The target is the HTH-type transcriptional repressor YvoA from Actinomycetota.

Target sequence: MRRRGIGTQVVHGRVTRNVELTSLYEDLERQGQTPRTEMLSSSRGEADEKVAEALGVEVGSPVLHLTRLRTADGVPLAVLDNVLPEPFVDLDPDDLATHGLYQLLRGRGVIMRVAKQRIGARAATASEARLLDLPRGGAVLTMSRTAFDSSGRAVEYGQHCYRPDLYSFEITLVDR

Starting nanobody, numbered sequentially along its chain: EVQLVESGGGLVQAGGSLRLSCVASGIDANLNLVAWYRQPPGNERDWVATIGYGRINYADSVKGRFTVSRDNAKNTLYLQMNSLEPEDTATYYCWDYLRRIWGQGTLVTVSS

Folding the sequences together gives this model.
């Protein structure tokens, strides 16, 4: 059990700041396979009310919107929507073909310390069902996450949806 | 309770063809998201092809030579392998993503 990452940290048996999905993704990594990520769209825009609140910026502030499809072994796993504030609006989408988003942010000197994460579920939209190859009437597991740097500034707002038949969240809780 | 049984392997000369089958048996043995993998002698298991609800994908090394298909009435997954090369020699396995089960495998040997 690690201790780190969020304001005042309680010793032993406490929540890590990185809750990761456990499922097919981990199984494939253990088998030496790497998920692939395809850029579906990349565009500059302005923060609407929801994005501005999540990032702690003014409505109308410049942002970069990314939509990516994560696959492994020909199976679509997740649709990844990310919104980045300044100074990251100039990230080159081609760099995301060969690097992870957080890797690129760390390369710009970002030290991420905490993330706020909300997990939910809903019916897939028609677009999501096509992208994820879901059965008729399928659902998605959702995750929204805002990541913060060491100064408490938001650096990324993610809205992801996942195939629930291939993913689950796993959290180990230790009672001390 | 669902079991996967591969068949159709054997010895074939380079340039030849084989058709592999994977039959699912048991209650509710539908094959909805399934794949072929292969394990060459002395090597790790490699992905070959996947067939899902509406998508089919192939590893680059087999595109244009192999065709995956499924017969839902027979709960059977097929792999048609054409233009076989010695590098295709492996034990071929079917994999059910949703049930997380493997078949026992069928050996394909391609002689030069």
């Amino acid at each position: 059990m690690r201790r780190r990452g969020i304001g005042t940290q309680v010793v032993h048996g406490r929540v890590t700041r990185n809750v990761e999905l456990t499922s097919l993704y981990e199984d494939l990594e253990r088998q030496g396979q790497t998920p692939r990520t395809e850029m579906l769209s990349s565009s500059r825009g302005e923060a609407d009310e929801k994005v501005a609140e999540a990032l702690g910026v003014e409505v109308g502030s410049p942002v970069l919107h990314l939509t990516r499809l994560r696959t492994a072994d020909g199976v679509p796993l997740a649709v990844l929507d990310n919104v980045l504030p300044e100074p990251f609006v100039d990230l080159d989408p081609d760099d995301l073909a060969t690097h992870g988003l957080y890797q690129l942010l760390r390369g710009r000197g970002v030290i991420m310390r905490v993330a706020k994460q909300r997990i939910g579920a809903r019916a897939a939209t028609a677009s999501e069902a096509r992208l994820l190859d879901l059965p008729r009437g399928g659902a998605v597991l959702t995750m929204s996450r805002t990541a913060f740097d060491s100064s408490g500034r938001a650096v990324e707002y993610g809205q992801h949806c996942y195939r629930p038949d291939l993913y689950s969240f796993e959290i180990t809780l230790v009672d001390r | 309770e669902v079991q996967l049984v591969e068949s159709g392997g054997g010895l074939v000369q380079a340039g030849g063809s084989l058709r592999l089958s994977c039959v699912a048996s048991g209650i509710d043995a539908n094959l909805n998201l399934v794949a072929w993998y292969r394990q060459p002698p002395g090597n790790e298991r490699d992905w070959v092809a996947t067939i899902g609800y509406g998508r089919i994908n192939y590893a680059d090394s087999v595109k244009g030579r192999f065709t995956v298909s499924r017969d839902n009435a027979k709960n059977t997954l097929y792999l048609q392998m054409n233009s076989l090369e010695p590098e295709d020699t492996a034990t071929y396995y079917c994999w059910d993503y949703l049930r997380r089960i493997w078949g026992q495998g069928t050996l394909v040997t391609v002689s030069s």

All structures and changes in binding described here are predictions from a computational model, not measurements.

The first candidate makes three replacements in the binder's CDR2, T50->S, G52->Y and N57->T, and is expected to reduce affinity sharply. In the starting design, T50 hydrogen-bonds to the backbone of target D73, N57 rests against target G74, and G52 just grazes target D133. The variant has no reliable predicted binding mode. A tyrosine ring may not fit where glycine lies so close to the target, although any of the three changes could contribute. The starting design remains the current lead.

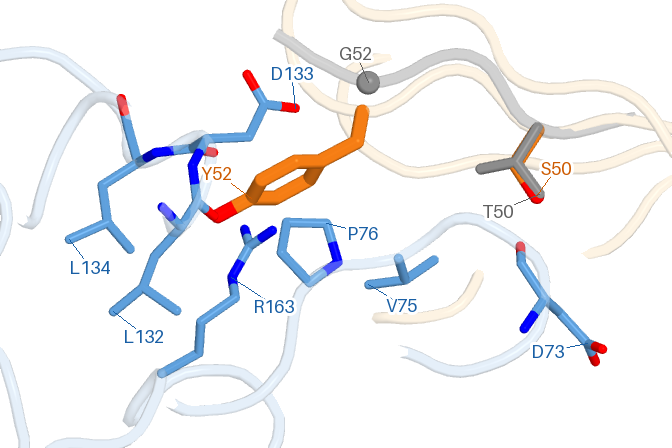
G52->Y and T50->S overlaid on the earlier pose near target D73, V75 and D133, with old side chains in gray, new ones in orange and target residues in blue. Only one of the repeated predictions is pictured each time, with dashes for its possible hydrogen bonds; only those that persist from model to model count as bonds in the text.

Pairing G52->Y with Y53->N is also computed to be highly unfavorable. The binder's Y53 lies against target D133, L134 and P135 and hydrogen-bonds to D133 through its backbone. Asparagine offers less surface for that packing, and the model cannot place the variant with confidence. The recurrence of G52->Y adds to the suspicion that this position has little room.

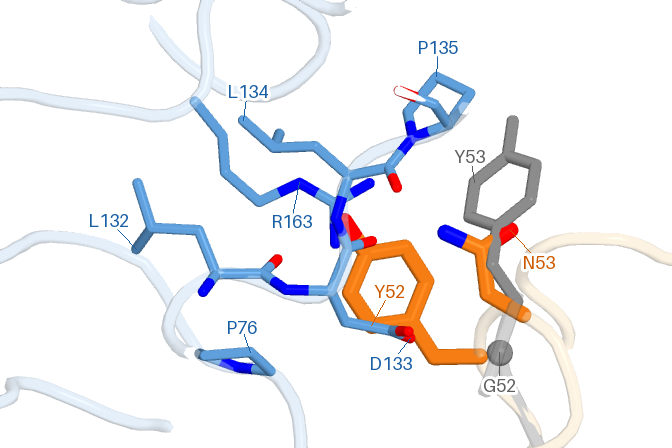
G52->Y and Y53->N overlaid on the earlier pose near target D133, L134 and P135.

In CDR3, L98->R with R100->K is expected to cause a large drop in affinity. In the lead, L98 packs against target D165 and R100 forms a salt bridge with target D27. Arginine beside an aspartate looks reasonable, and lysine keeps the positive charge, yet no dependable complex emerges. The known contacts do not explain the loss.

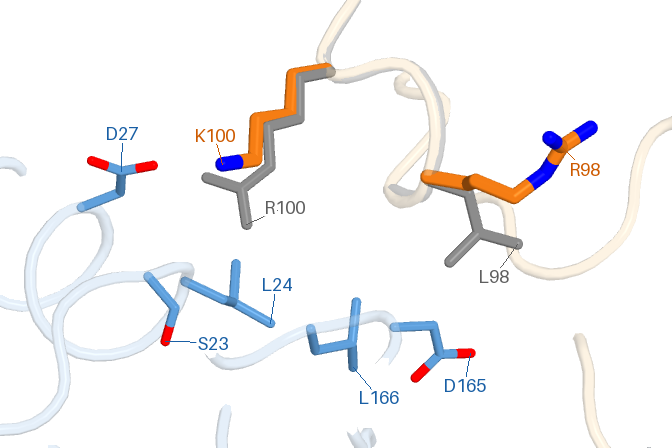
L98->R and R100->K overlaid on the earlier pose near target D27, D165 and L166.

The next candidate combines L33->Y in CDR1 with G54->R in CDR2 and is expected to enhance affinity. L33 makes only nonpolar contact, with target V75 and L166. Tyrosine keeps the V75 contact and reaches target D133 and R163, packing against and hydrogen-bonding to both. A ring tipped with a hydroxyl seems well suited to this boundary between nonpolar and charged residues. R54 retains glycine's backbone hydrogen bond to D133 and adds bonds to the backbone of target A129 and L134, whose carbonyls are natural partners for arginine. Either replacement may account for the gain, and both pass into what is now the current lead.

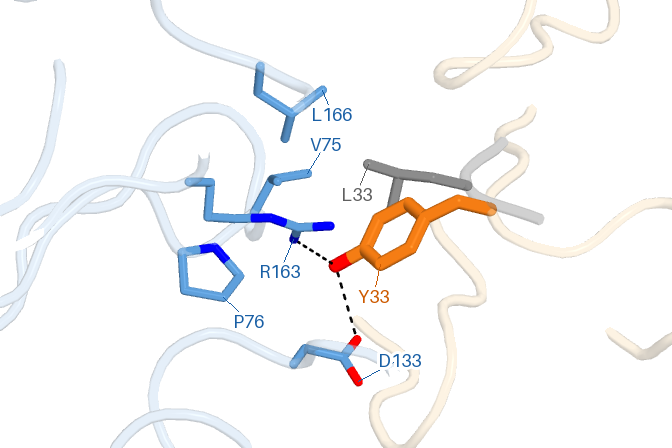
L33->Y among target V75, P76, D133, R163 and L166.

Y53->R together with L98->Y leaves the computed affinity essentially unchanged. R53 preserves the contacts of tyrosine and adds a hydrogen bond to the backbone of target D133, but brings a positive charge close to target R163. Y98 gains a hydrogen bond to target D165 and packs against both D165 and L166. Repulsion may offset the new bonds. Neither replacement is adopted at this point.

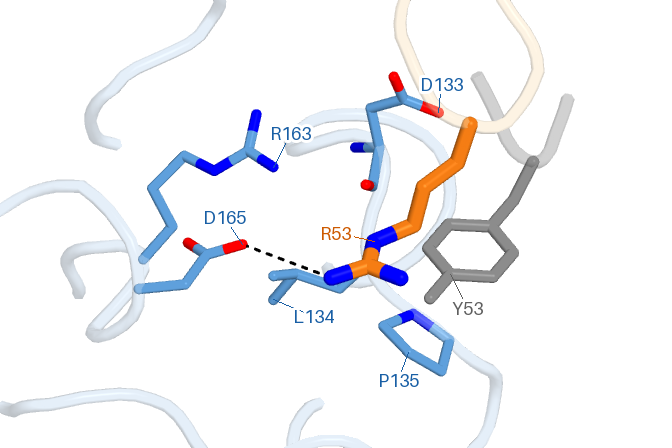
Y53->R beside target D133, L134, P135 and R163.

A candidate carrying Y53->F, R54->G and R100->P is computed to be strongly unfavorable. Glycine cannot supply the side-chain bonds that R54 makes to the backbone of target A129 and L134. R100 now only brushes target L166, but proline there could distort CDR3, while phenylalanine removes the hydroxyl at position 53. With no trustworthy pose for the variant, these effects cannot be separated.

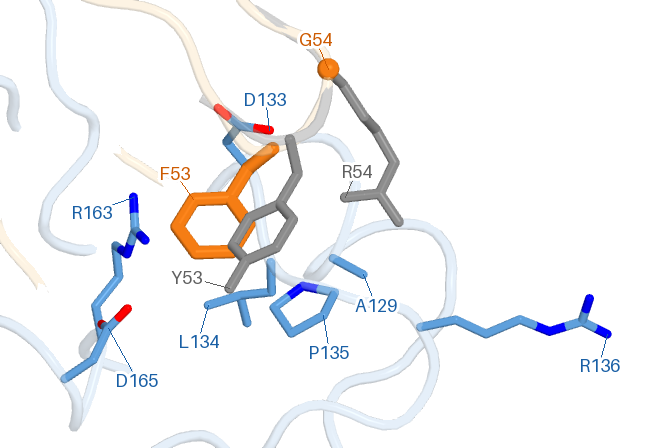
Y53->F and R54->G overlaid on the earlier pose near target A129, D133, L134 and P135.

Combining Y53->F with R100->Y is expected to reduce affinity. F53 keeps the lead's contacts with target D133, L134 and P135, and Y100 gains a hydrogen bond to the backbone of target D165. However, the binder's L98 loses its packing against D165. The new ring may unsettle CDR3 at a cost greater than the added bond repays. The lead is kept.

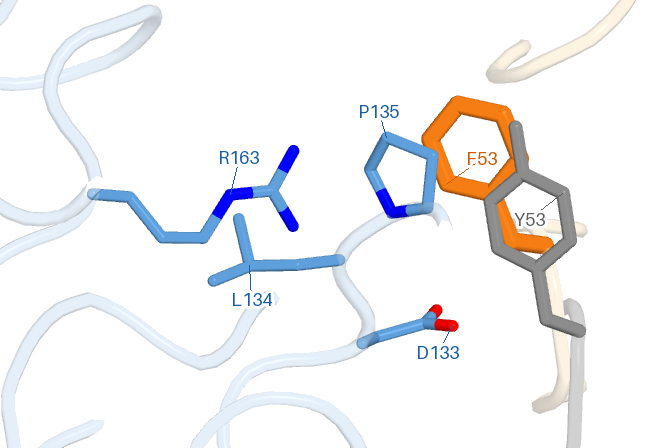
Y53->F against target D133, L134 and P135, with R163 nearby.

The set N32->P, Y33->L and R54->G is computed to be very unfavorable. It withdraws the hydrogen bonds of Y33 to target D133 and R163 along with those of the R54 side chain, and the binder's placement becomes uncertain. N32 has no persistent target contact. Since the starting design has a defined pose with L33 and G54, the proline may do additional harm by constraining CDR1.

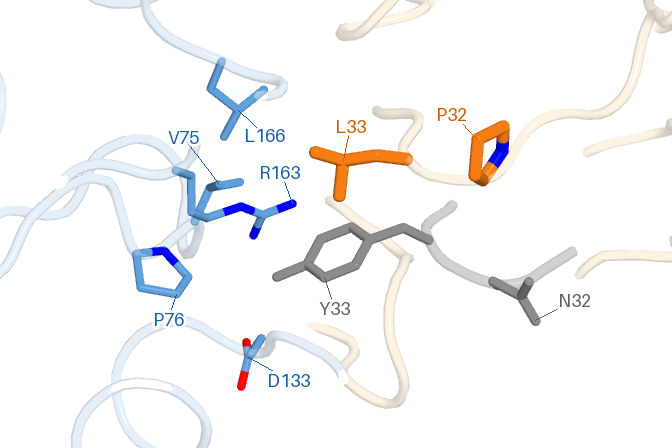
Y33->L and N32->P near target V75, D133, R163 and L166.

With R54->P and R55->I, affinity is expected to fall steeply. The binder's R55 packs against target P76 and D133 and hydrogen-bonds to the backbone of L131, a bond that an isoleucine side chain cannot make. Proline at 54 lacks both the arginine's donors and a backbone NH. No convincing complex is predicted, plausibly because the loop loses so much of its capacity to bond to the target.

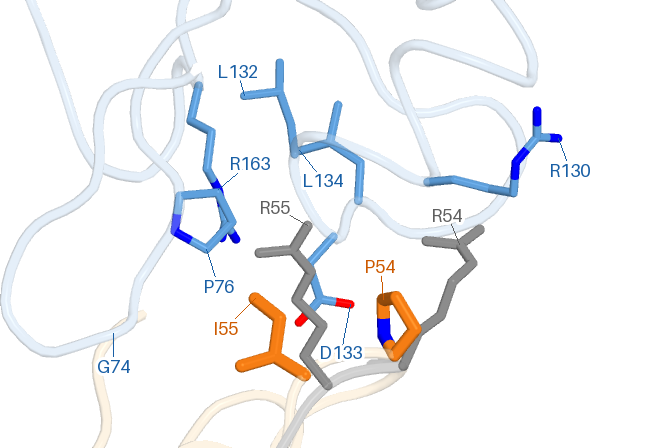
R54->P and R55->I overlaid on the earlier pose near target P76, D133 and L134.

G52->H with N57->Q is likewise computed to be highly unfavorable. In the lead, N57 packs against target G74 and hydrogen-bonds to its backbone, a geometry that the longer glutamine may miss. Histidine puts another ring where G52 skims target D133. The variant's pose is unresolved, consistent again with crowding at position 52.

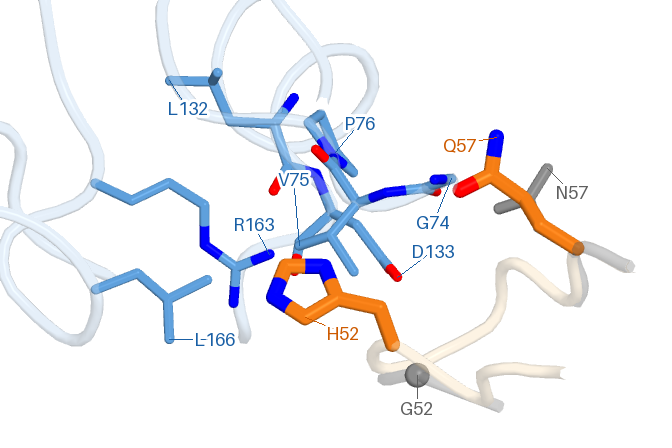
G52->H and N57->Q overlaid on the earlier pose near target G74, V75 and D133.

The combination of V34->A, Y53->R and N57->S is computed to be favorable. Position 34 has no lasting target contact before or after, and S57 still lies against target G74, though without asparagine's hydrogen bond. R53 adds a bond to the backbone of target D133 and gives up packing on L134, while again sitting near target R163. The neighboring binder residues also adjust: R54 now packs against D133 and forms a salt bridge with it, whereas R55 loses its D133 contact. A better fit of CDR2 around this aspartate may explain the gain. Y53->R brought no net benefit alongside L98->Y, so it cannot be credited alone. All three replacements enter the current lead.

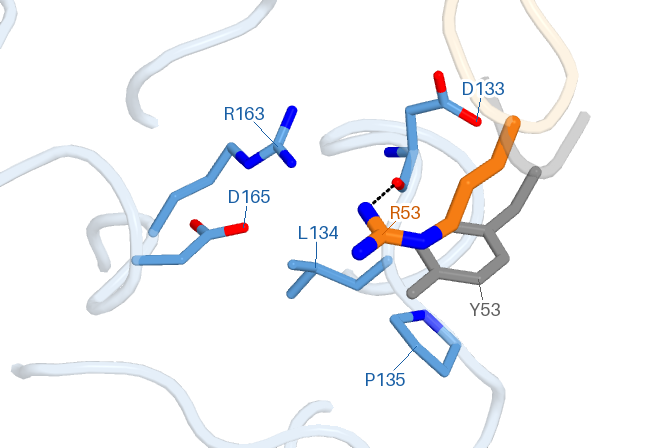
Y53->R near target D133, P135 and R163.

G52->E with S57->G is expected to reduce affinity greatly. The binder moves to a different pose, in which E52 forms a salt bridge with target R108 but lies near the like-charged target D95, and G57 makes no consistent contact. In the original pose, glutamate would bring both bulk and negative charge toward target D133, which may drive the shift. The lead stands.

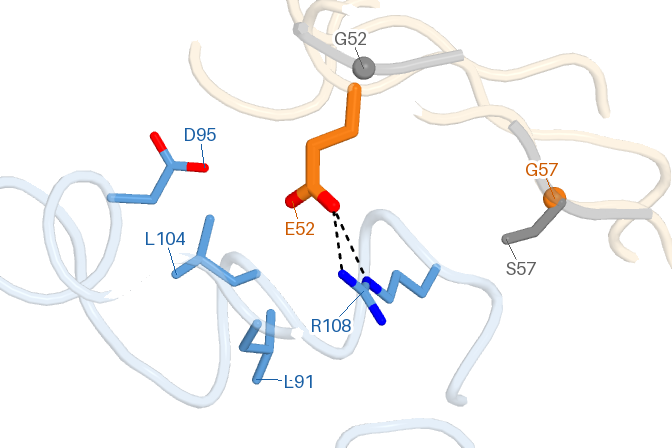
G52->E and S57->G with target L91, D95, L104 and R108, the earlier binder overlaid on the new pose.

The replacements R53->M and S57->Q are computed to be unfavorable. Methionine removes the like-charge pairing with target R163 and packs against L134 and P135, but loses arginine's packing on D133 and its extra bond to that residue's backbone. Q57 touches target G74 as serine does, and the binder's R55 regains contact with D133. The result suggests that the bonding of R53 may be worth its electrostatic cost, though Q57 could also be responsible. Neither is retained.

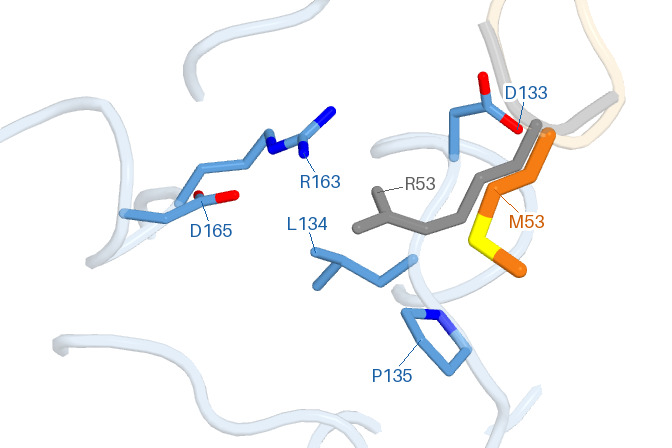
R53->M beside target D133, L134, P135 and R163.

A large loss of affinity is expected from Y33->G with R55->Y. Glycine removes the ring that spans target V75, D133 and R163, together with its hydrogen bonds. R55, which in this lead packs against target P76 and bonds to the backbone of G74, gives way to a stiffer, uncharged side chain. The model settles on no clear arrangement, probably because two neighboring supports change at once.

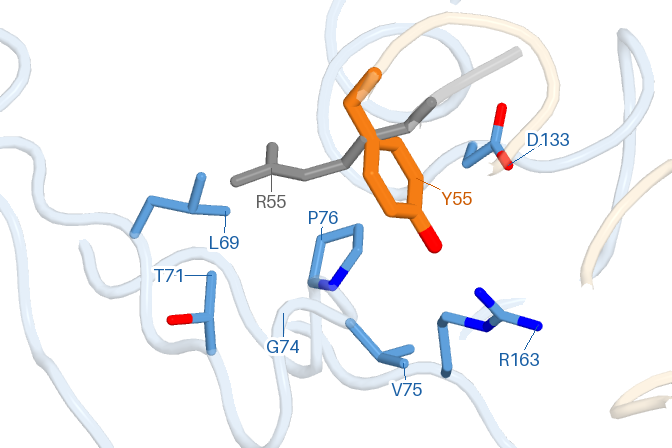
R55->Y near target G74, V75, P76 and D133.

At the same positions, Y33->R with R55->I is computed to be severely unfavorable. Arginine at 33 might pair with target D133, but it would also face target R163 and replace the aromatic surface against V75. Isoleucine cannot reproduce the R55 side-chain bond to target G74. These explanations remain tentative, since the variant again lacks a credible pose.

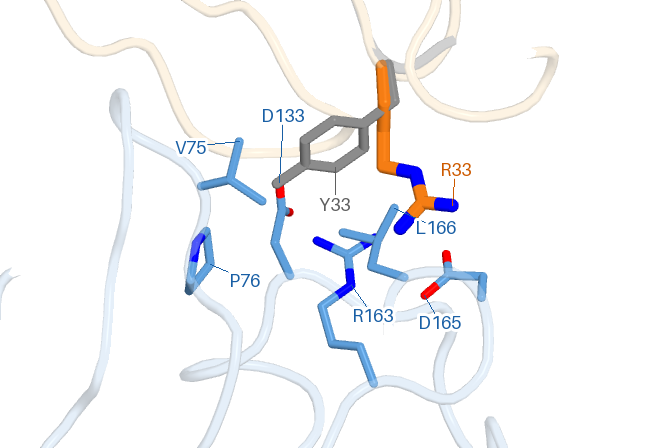
Y33->R overlaid on the earlier pose among target V75, D133, R163 and L166.

In CDR3, Y97->F with L98->Y is expected to enhance affinity. F97 keeps its ring against target V75, although the contact with L24 is lost. Where leucine only packs against target D165, Y98 hydrogen-bonds to it and also covers L166, and the binder's T50 gains contact with target G74. Tyrosine appears to suit adjoining acidic and nonpolar residues. It made the same contacts in the earlier neutral pairing with Y53->R, however, so F97 or the other intervening changes may matter too. This candidate becomes the current lead.

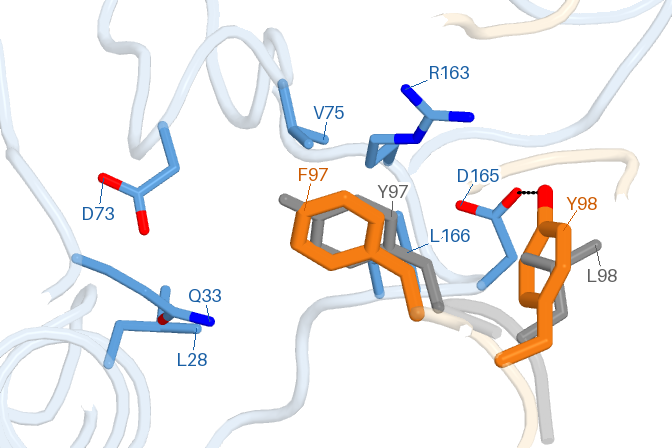
Y97->F and L98->Y near target V75, D165 and L166.

S57->P with Y98->T is computed to be strongly unfavorable. P57 still touches target G74, but the binder's R55 loses its packing against target P76. T98 has no stable target contact, so the hydrogen bond to D165 and the packing on D165 and L166 disappear. Threonine has a hydroxyl but apparently lacks the reach to use it here, and proline may also disturb CDR2.

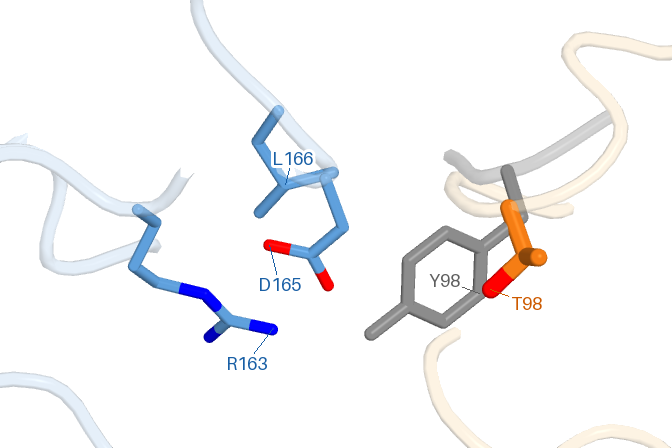
Y98->T beside target R163, D165 and L166.

The best design overall is the lead carrying L33->Y, V34->A, Y53->R, G54->R, N57->S, Y97->F and L98->Y. Its interface is predicted with confidence, and its computed affinity is far better than that of the starting nanobody.

Final sequence: EVQLVESGGGLVQAGGSLRLSCVASGIDANLNYAAWYRQPPGNERDWVATIGRRRISYADSVKGRFTVSRDNAKNTLYLQMNSLEPEDTATYYCWDFYRRIWGQGTLVTVSS

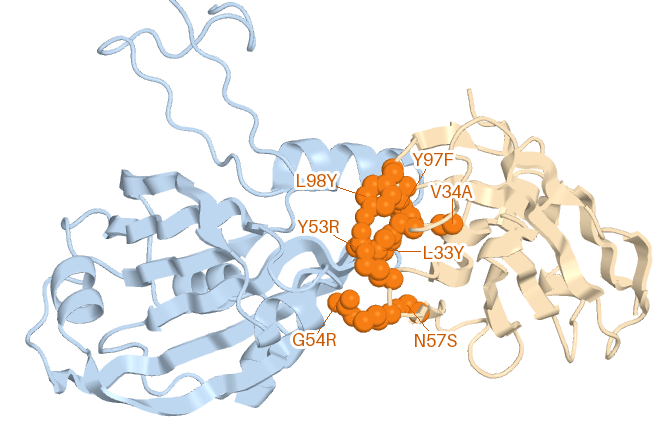
The whole final complex, with the target in pale blue, the binder in pale orange and side chains that differ from the start as orange spheres.

The predictions favor a binder that surrounds target D133 with hydrogen-bonding groups. Tyrosine at binder position 33 links D133 to R163 while covering V75 and L166, and arginines at 53 and 54 engage D133 and the nearby target backbone. At the target's D73–P76 segment, binder Y37, W47 and T50 hydrogen-bond to D73, a small serine at 57 rests on G74, R55 lies against P76, and an aromatic ring at 97 covers V75. At 98, the preferred side chain is a tyrosine, long enough to bond to target D165 and pack against L166.

The predictions argue against replacing binder G52 with a bulky or acidic residue, giving up the side chains of Y33, R54 or R55, shortening residue 98, or introducing proline into the binding loops. Because every candidate changes several residues, these preferences are inferences from combinations. Together they favor side chains that both pack and hydrogen-bond at this site over those that merely offer a complementary charge.